# Side-chain swaps in a nanobody against a RidA family protein

The target was a RidA family protein from Actinomycetes, possibly a single domain of it: MPSGLDAQVTNIFAHVRELMHAAGGSTDDIVKMTFYLTDYRNRDALNREWVAMFPDPASRPTRQVMRADFDGATEVQADLVAILE

The starting binder was a nanobody (VHH): QVQLVETGGGLVQPGGSLRLSCTASGFTDDDGVMNWVRQAPGKGLEWLSLIFLHGMLWSYADSVKGRFTISRDNAKNTLYLQMNSLQPDDTAVYFCARARRSGAGMLPGDLDHWGQGTQVTVSS

Predicted starting complex, target first:
């Protein structure tokens, strides 16, 4: 488990890249991502990684951000939907 | 010895719900990716959903988003698939499976450990 929100966000985005590559696609195939945050108002790291992965605002996937409570040190979770081929 | 065992299949009417379970044993430490995949009669394998074992990221096929929910009970080493609003074309054998490397589960040919499967039949 990465420590702190920034490290956890970075880890999520690294795994998103790895998942899409392993699937034979790219992050351009992602149509939606949902993020679940314990600190709903602290989006700086999320926004930095989001813009880095999706720099063209006209082609960004849909993003939702929701408040959630987690056990332990977890501060963020995510899901995604992609359309391949 | 690595073993995956699915349970919870059965016969259900259209619009109904089922919860599938997958109990894993023989894995020691694993940062891998667990998957649900199905095979309808006379069809190929269809990837449905995955979850990373660290629990921070999951994904769904577009065809099941909103109806199916993947989850994990960390204490029991058990993977679940909650299936709602089932229709006859959801009839299939459902498998849990582990990806060979992280992130490879969306391509069923990259899954290297498979359960025996559980039958789900949606009868109209």

Residues are numbered sequentially along each chain, not by an antibody scheme. All structures and binding effects described here were computed, and none is an experimental finding.

The site combined a helical surface of the target, including I12, H15, V16, L19 and A23, with a strand running through Q77 to L84. In the starting design, binder CDR2 and the adjoining framework formed backbone hydrogen bonds with the strand, while side chains from CDR2 and CDR3 lay against the helical surface.

## 1. W58N

Binder W58, in CDR2, lay against target Y36, Q77, A78 and D79, hydrogen-bonded to D79, and paired its backbone with A78 and L80. Per the model, W58N probably enhanced recognition of the target, and the variant became the running best.

Asparagine gave up the ring's packing but kept the hydrogen bonds, and binder L57 gained contact with target L80. A compact amide may suit the acidic D79 better than a bulky indole.

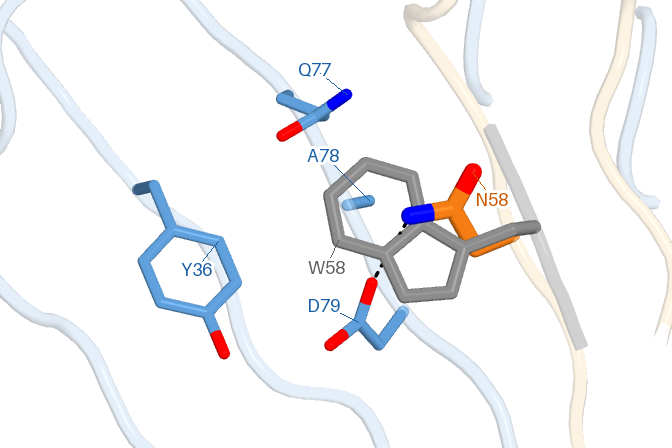
W58N beside target Y36, Q77, A78 and D79, with the old side chain gray, the new one orange and target residues blue. These views use one predicted model apiece and draw its polar contacts as dashes; only those that persist from model to model count as bonds in the text.

## 2. F52L

Binder F52, also in CDR2, rested on target H15 and L19. When compared with the running best, F52L produced much tighter predicted binding and was carried forward.

Leucine retained only the L19 contact, but its neighbour L53 now reached target I12 and H15, while binder L57 lost target L80. Removing the rigid ring perhaps let the loop settle more closely against the helix.

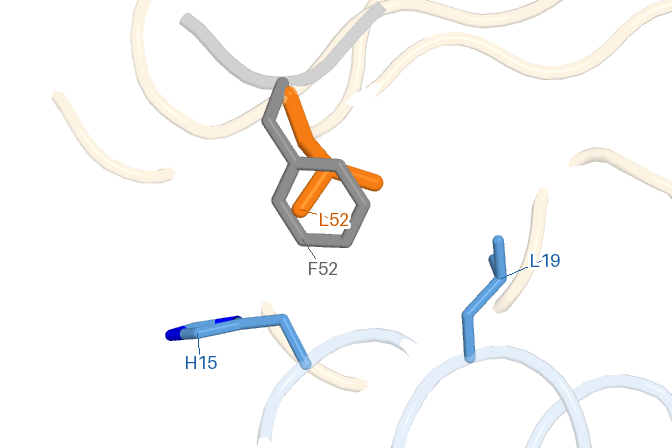
F52L with target H15 and L19.

## 3. M56G

In CDR2, binder M56 touched target M1, Q8 and I12 and shared a backbone hydrogen bond with A78. It would seem that M56G left predicted affinity far lower, and methionine was retained.

The variant could not be placed reliably on the target. Glycine presumably cost both the side-chain packing and some of the backbone rigidity that helps strands pair.

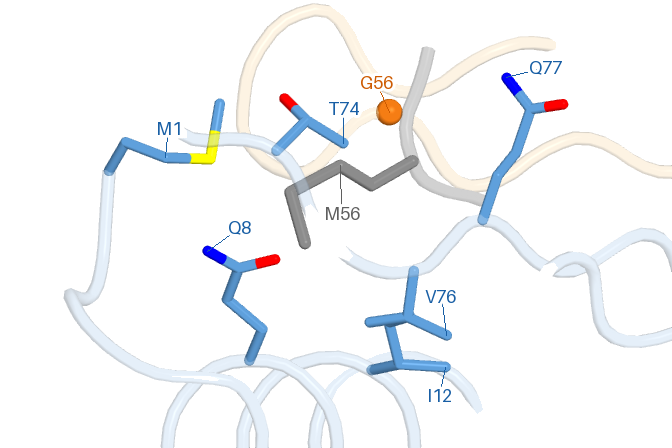
M56G laid onto the earlier design's pose, near target M1, Q8, I12 and V76.

## 4. N58A+S59Y

Binder N58 hydrogen-bonded to target D79, while the adjacent S59 touched target L80 and bonded to its backbone. With the running best as the baseline, N58A+S59Y sharply lowered computed affinity, and neither swap was kept.

Alanine preserved the backbone pairing and still touched D79, and tyrosine contacted target L19, L80 and A82, but both side-chain hydrogen bonds disappeared. Binder H54 also lost target M1, and binder A104 lost target A22 and A23. Either the missing bonds or the added bulk could have been responsible.

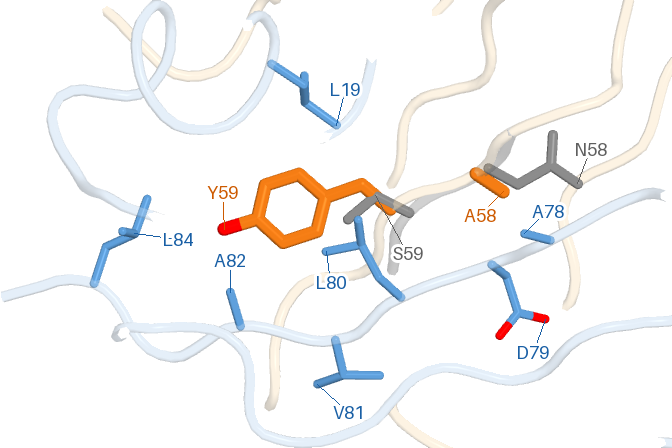
N58A+S59Y with target L19, A78, D79, L80 and A82.

## 5. N58Y

Binder N58 was hydrogen-bonded to the target strand at A78, D79 and L80. Per the model, N58Y probably impaired recognition severely, so asparagine stayed.

No dependable bound arrangement emerged. Tyrosine may have been unable to reproduce the bond to D79. Size alone was an unlikely explanation, since the larger tryptophan had made that bond in the starting design.

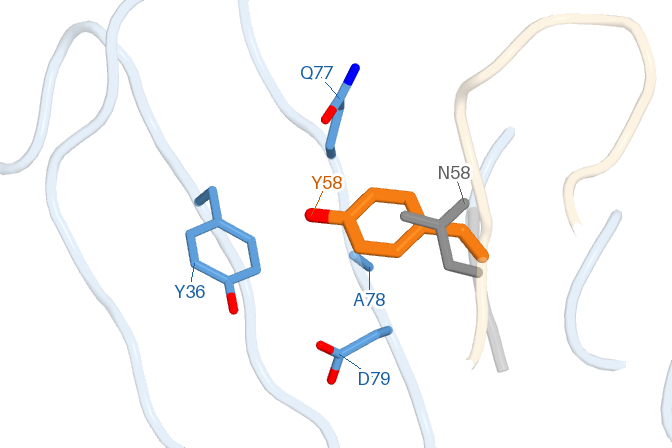
N58Y with target Y36, Q77, A78 and D79.

## 6. L50Q+M106K

Binder L50, in CDR2, touched target L19, and binder M106, in CDR3, lay against target L19, A23 and L84. Compared with the running best, L50Q+M106K produced tighter modelled binding, and both swaps were carried forward.

Glutamine contacted L19 and A23 and hydrogen-bonded to the L19 backbone, whereas lysine found no lasting partner. The binder shifted, bringing its V33 onto target A22 and its W47 onto target A23 and A82. In exchange, binder H54 and L57 lost target M1 and A78 respectively, and binder S59 lost its bond to target L80. The new hydrogen bond may have favored this seating, although this variant alone could not separate the swaps.

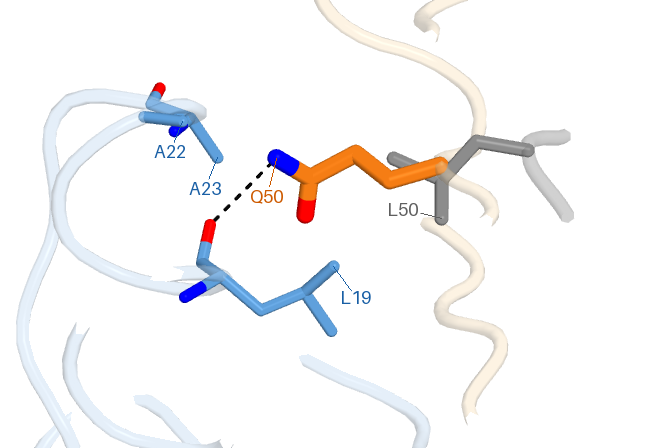
L50Q with target L19, A22 and A23.

## 7. S102R

Binder S102, in CDR3, only grazed target E18. S102R seemed to leave predicted affinity about where it was, and the swap was not adopted.

Arginine lay against target H15 and hydrogen-bonded to it, but binder R101 lost its packing against E18. The gain and the loss may have cancelled.

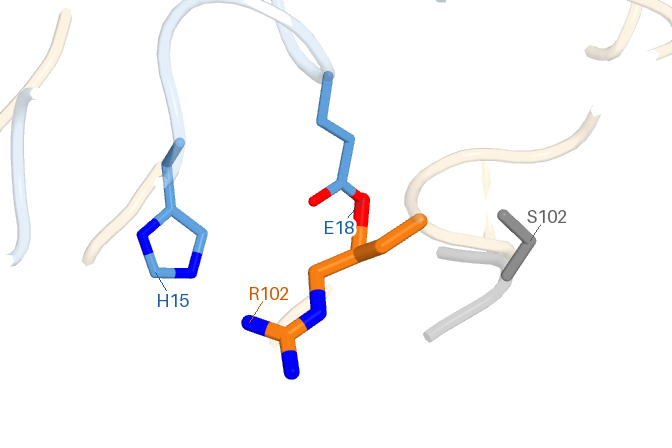
S102R with target H15 and E18.

## 8. Q50L

Binder Q50 contacted target L19 and A23 and bonded to the L19 backbone. Against the running best, reverting it with Q50L greatly lowered computed affinity, so glutamine remained.

Leucine touched only L19, and the binder shifted again. Its L57 regained target A78, but its V33 and W47 lost their contacts with target A22, A23 and A82. Because K106 stayed in the binder, this variant isolated the value of glutamine, whose amide plausibly anchored the pose through a bond that leucine cannot form.

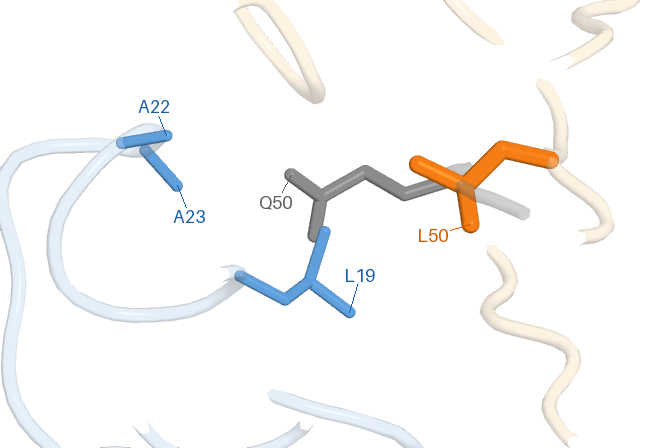
Q50L with target L19, A22 and A23.

## 9. L53Y+N58E

Binder L53 rested on target I12 and H15, while binder N58 bonded to target A78, D79 and L80. Per the model, L53Y+N58E probably impaired recognition to a large degree, and the pair was set aside.

The variant had no trustworthy placement. Glutamate may have been repelled by D79, or tyrosine may have crowded the helix, but their effects could not be told apart.

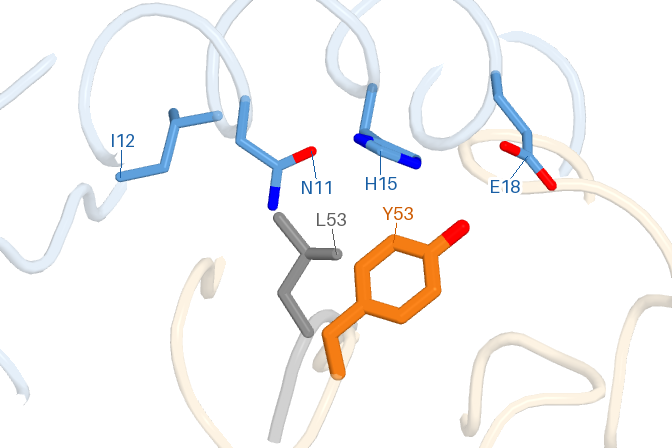
L53Y laid onto the earlier design's pose, with target N11, I12, H15 and E18.

## 10. R101N

From CDR3, binder R101 hydrogen-bonded to target H15 and lay against E18, forming a salt bridge with it. Relative to the running best, R101N produced much looser predicted binding and was not kept.

Asparagine made no persistent contact. Binder W47 also lost target A82, and binder Q50 lost its bond to target L19. The long, positive arginine thus appeared both to complement E18 and to steady the wider interface.

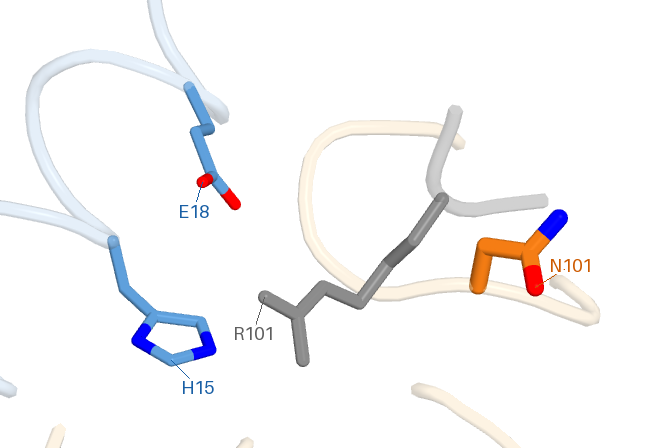
R101N with target H15 and E18.

## 11. M56G+L111F

Binder M56 touched target Q8 and I12 and paired with A78, whereas binder L111, in CDR3, only brushed target A22. It would seem that M56G+L111F left modelled affinity far lower, and the running best was unchanged.

No reliable complex was obtained. Since M56G had fared similarly alone, the glycine was probably sufficient cause, and the effect of phenylalanine remained unknown.

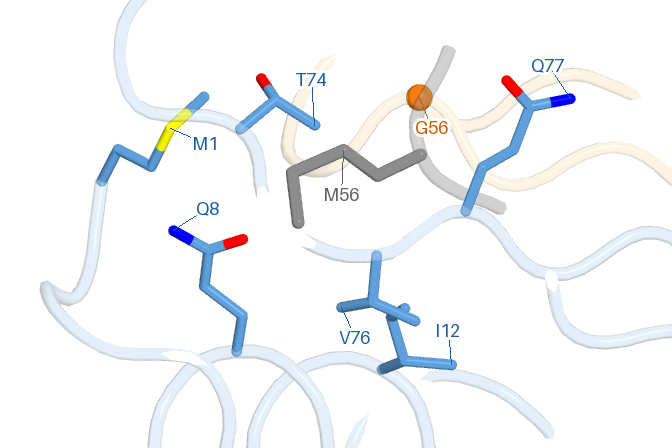
M56G superimposed on the earlier design's pose, near target M1, Q8, I12 and V76.

## 12. N58Y+S102K

Binder N58 bonded to target A78, D79 and L80, and binder S102 made marginal contact with target E18. With the running best as the baseline, N58Y+S102K lowered expected affinity steeply, and both swaps were dropped.

The binding geometry was uncertain, as it had been with N58Y alone. This pointed to the tyrosine and revealed little about the lysine.

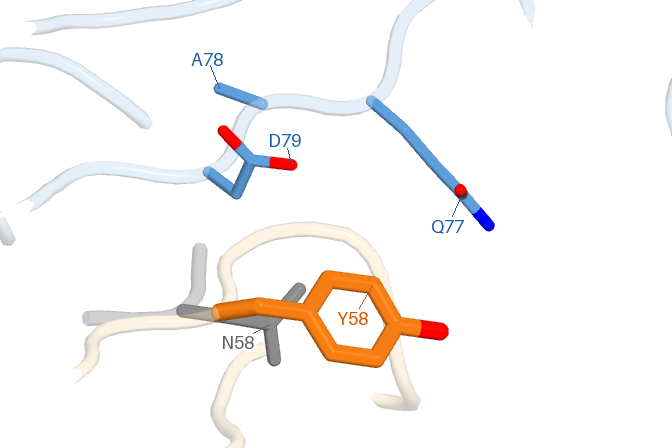
N58Y with target Q77, A78 and D79.

## 13. S59R

Binder S59 sat against target L80. Per the model, S59R probably weakened recognition greatly, so serine was retained.

Arginine reached target L19 as well as L80, but the binder moved. As with Q50L, its L57 gained target A78 while its V33 and W47 lost target A22, A23 and A82. A long, charged side chain between these leucines may have pushed the binder out of position.

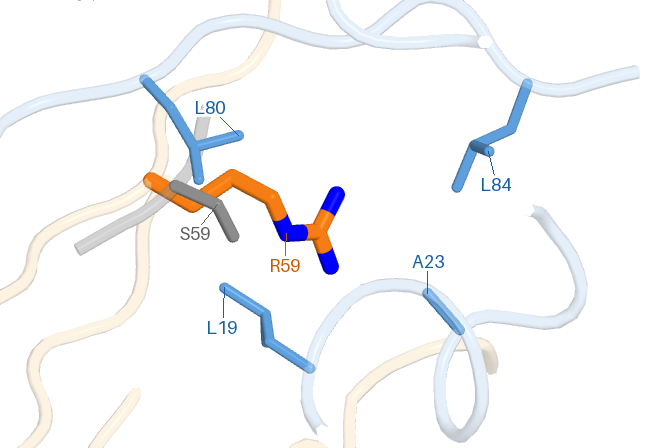
S59R with target L19, A23, L80 and L84.

## 14. M56N

The side chain of binder M56 lay along target Q8 and I12 while its backbone bonded to A78. Compared with the running best, M56N produced far looser computed binding and was discarded.

No well-defined pose resulted. Taken with the glycine variants, this suggested that the position needed a long, nonpolar side chain to reach I12.

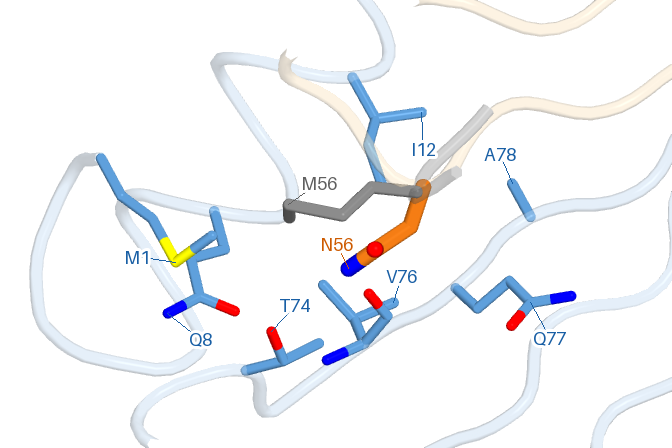
M56N laid onto the earlier design's pose, near target Q8, I12, V76 and A78.

## 15. L57I

Binder L57, in CDR2, nestled against target H15, V16 and L19. L57I appeared to leave predicted affinity much lower, and leucine stayed.

New contacts could not be assigned with confidence. Isoleucine matches leucine in size and hydrophobicity but branches nearer the backbone, so shape was the likely difficulty.

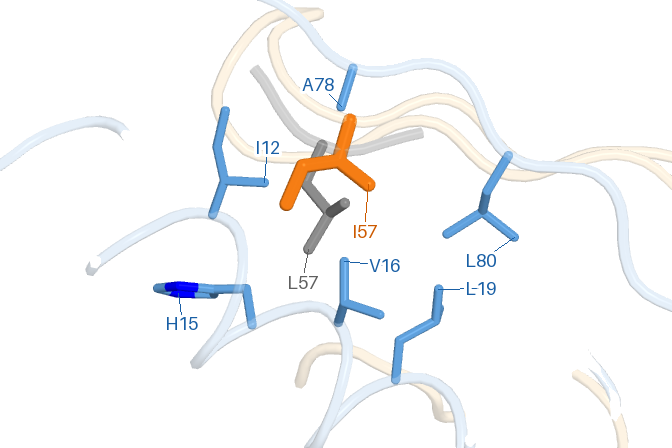
L57I with target I12, H15, V16, L19, A78 and L80.

## 16. L57Y

This swap put an aromatic ring where binder L57 met target H15, V16 and L19. With the running best as the baseline, L57Y greatly lowered modelled affinity and was not adopted.

Again no credible placement emerged. The larger ring and its polar hydroxyl probably did not fit a largely nonpolar space that had disfavored even isoleucine.

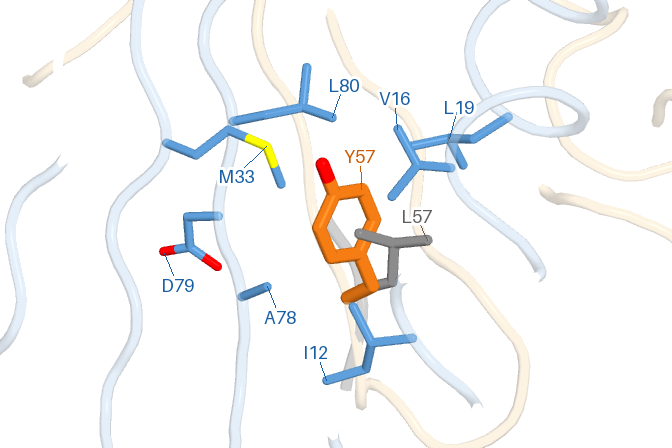
L57Y laid onto the earlier design's pose, with target I12, V16, L19, M33 and L80.

## The final design and what the target favors

The best design overall carried L50Q+F52L+W58N+M106K and was predicted, with a confidently modelled interface, to bind far better than the start.

Its sequence was: QVQLVETGGGLVQPGGSLRLSCTASGFTDDDGVMNWVRQAPGKGLEWLSQILLHGMLNSYADSVKGRFTISRDNAKNTLYLQMNSLQPDDTAVYFCARARRSGAGKLPGDLDHWGQGTQVTVSS

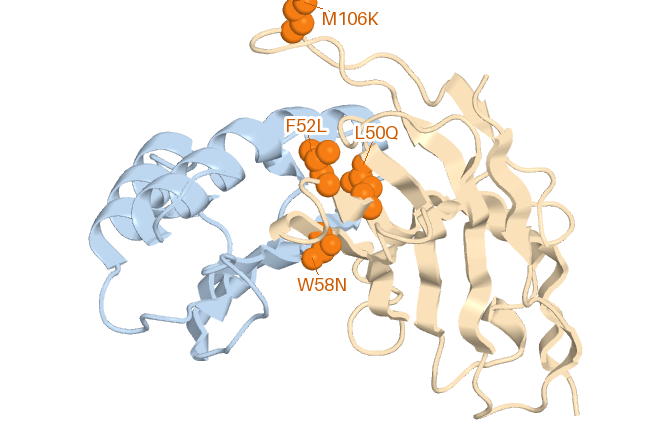
The whole final complex, with the target pale blue, the binder pale orange and the side chains of L50Q+F52L+W58N+M106K as orange spheres.

Along the target strand, the predictions favored backbone pairing of binder M56, N58, Y60 and D62 with target A78, L80 and A82. Position 58 did best with a compact, neutral amide bonded to target D79, and position 59 with a small serine beside target L80.

Against the helical surface, they favored aliphatic binder side chains of particular shapes: methionine at 56 and leucines at 52 and 57, which together with L53 covered target I12, H15, V16 and L19. Polar anchors completed the interface, with binder Q50 bonded to the backbone of target L19 and binder R101 paired with target E18. An arginine at binder position 102 brought no evident gain, and K106 was never assessed alone.

The predictions argued against giving the binder leucine at 50, phenylalanine at 52, glycine or asparagine at 56, isoleucine or tyrosine at 57, aromatic rings at 58, arginine at 59, or a short, neutral side chain at 101.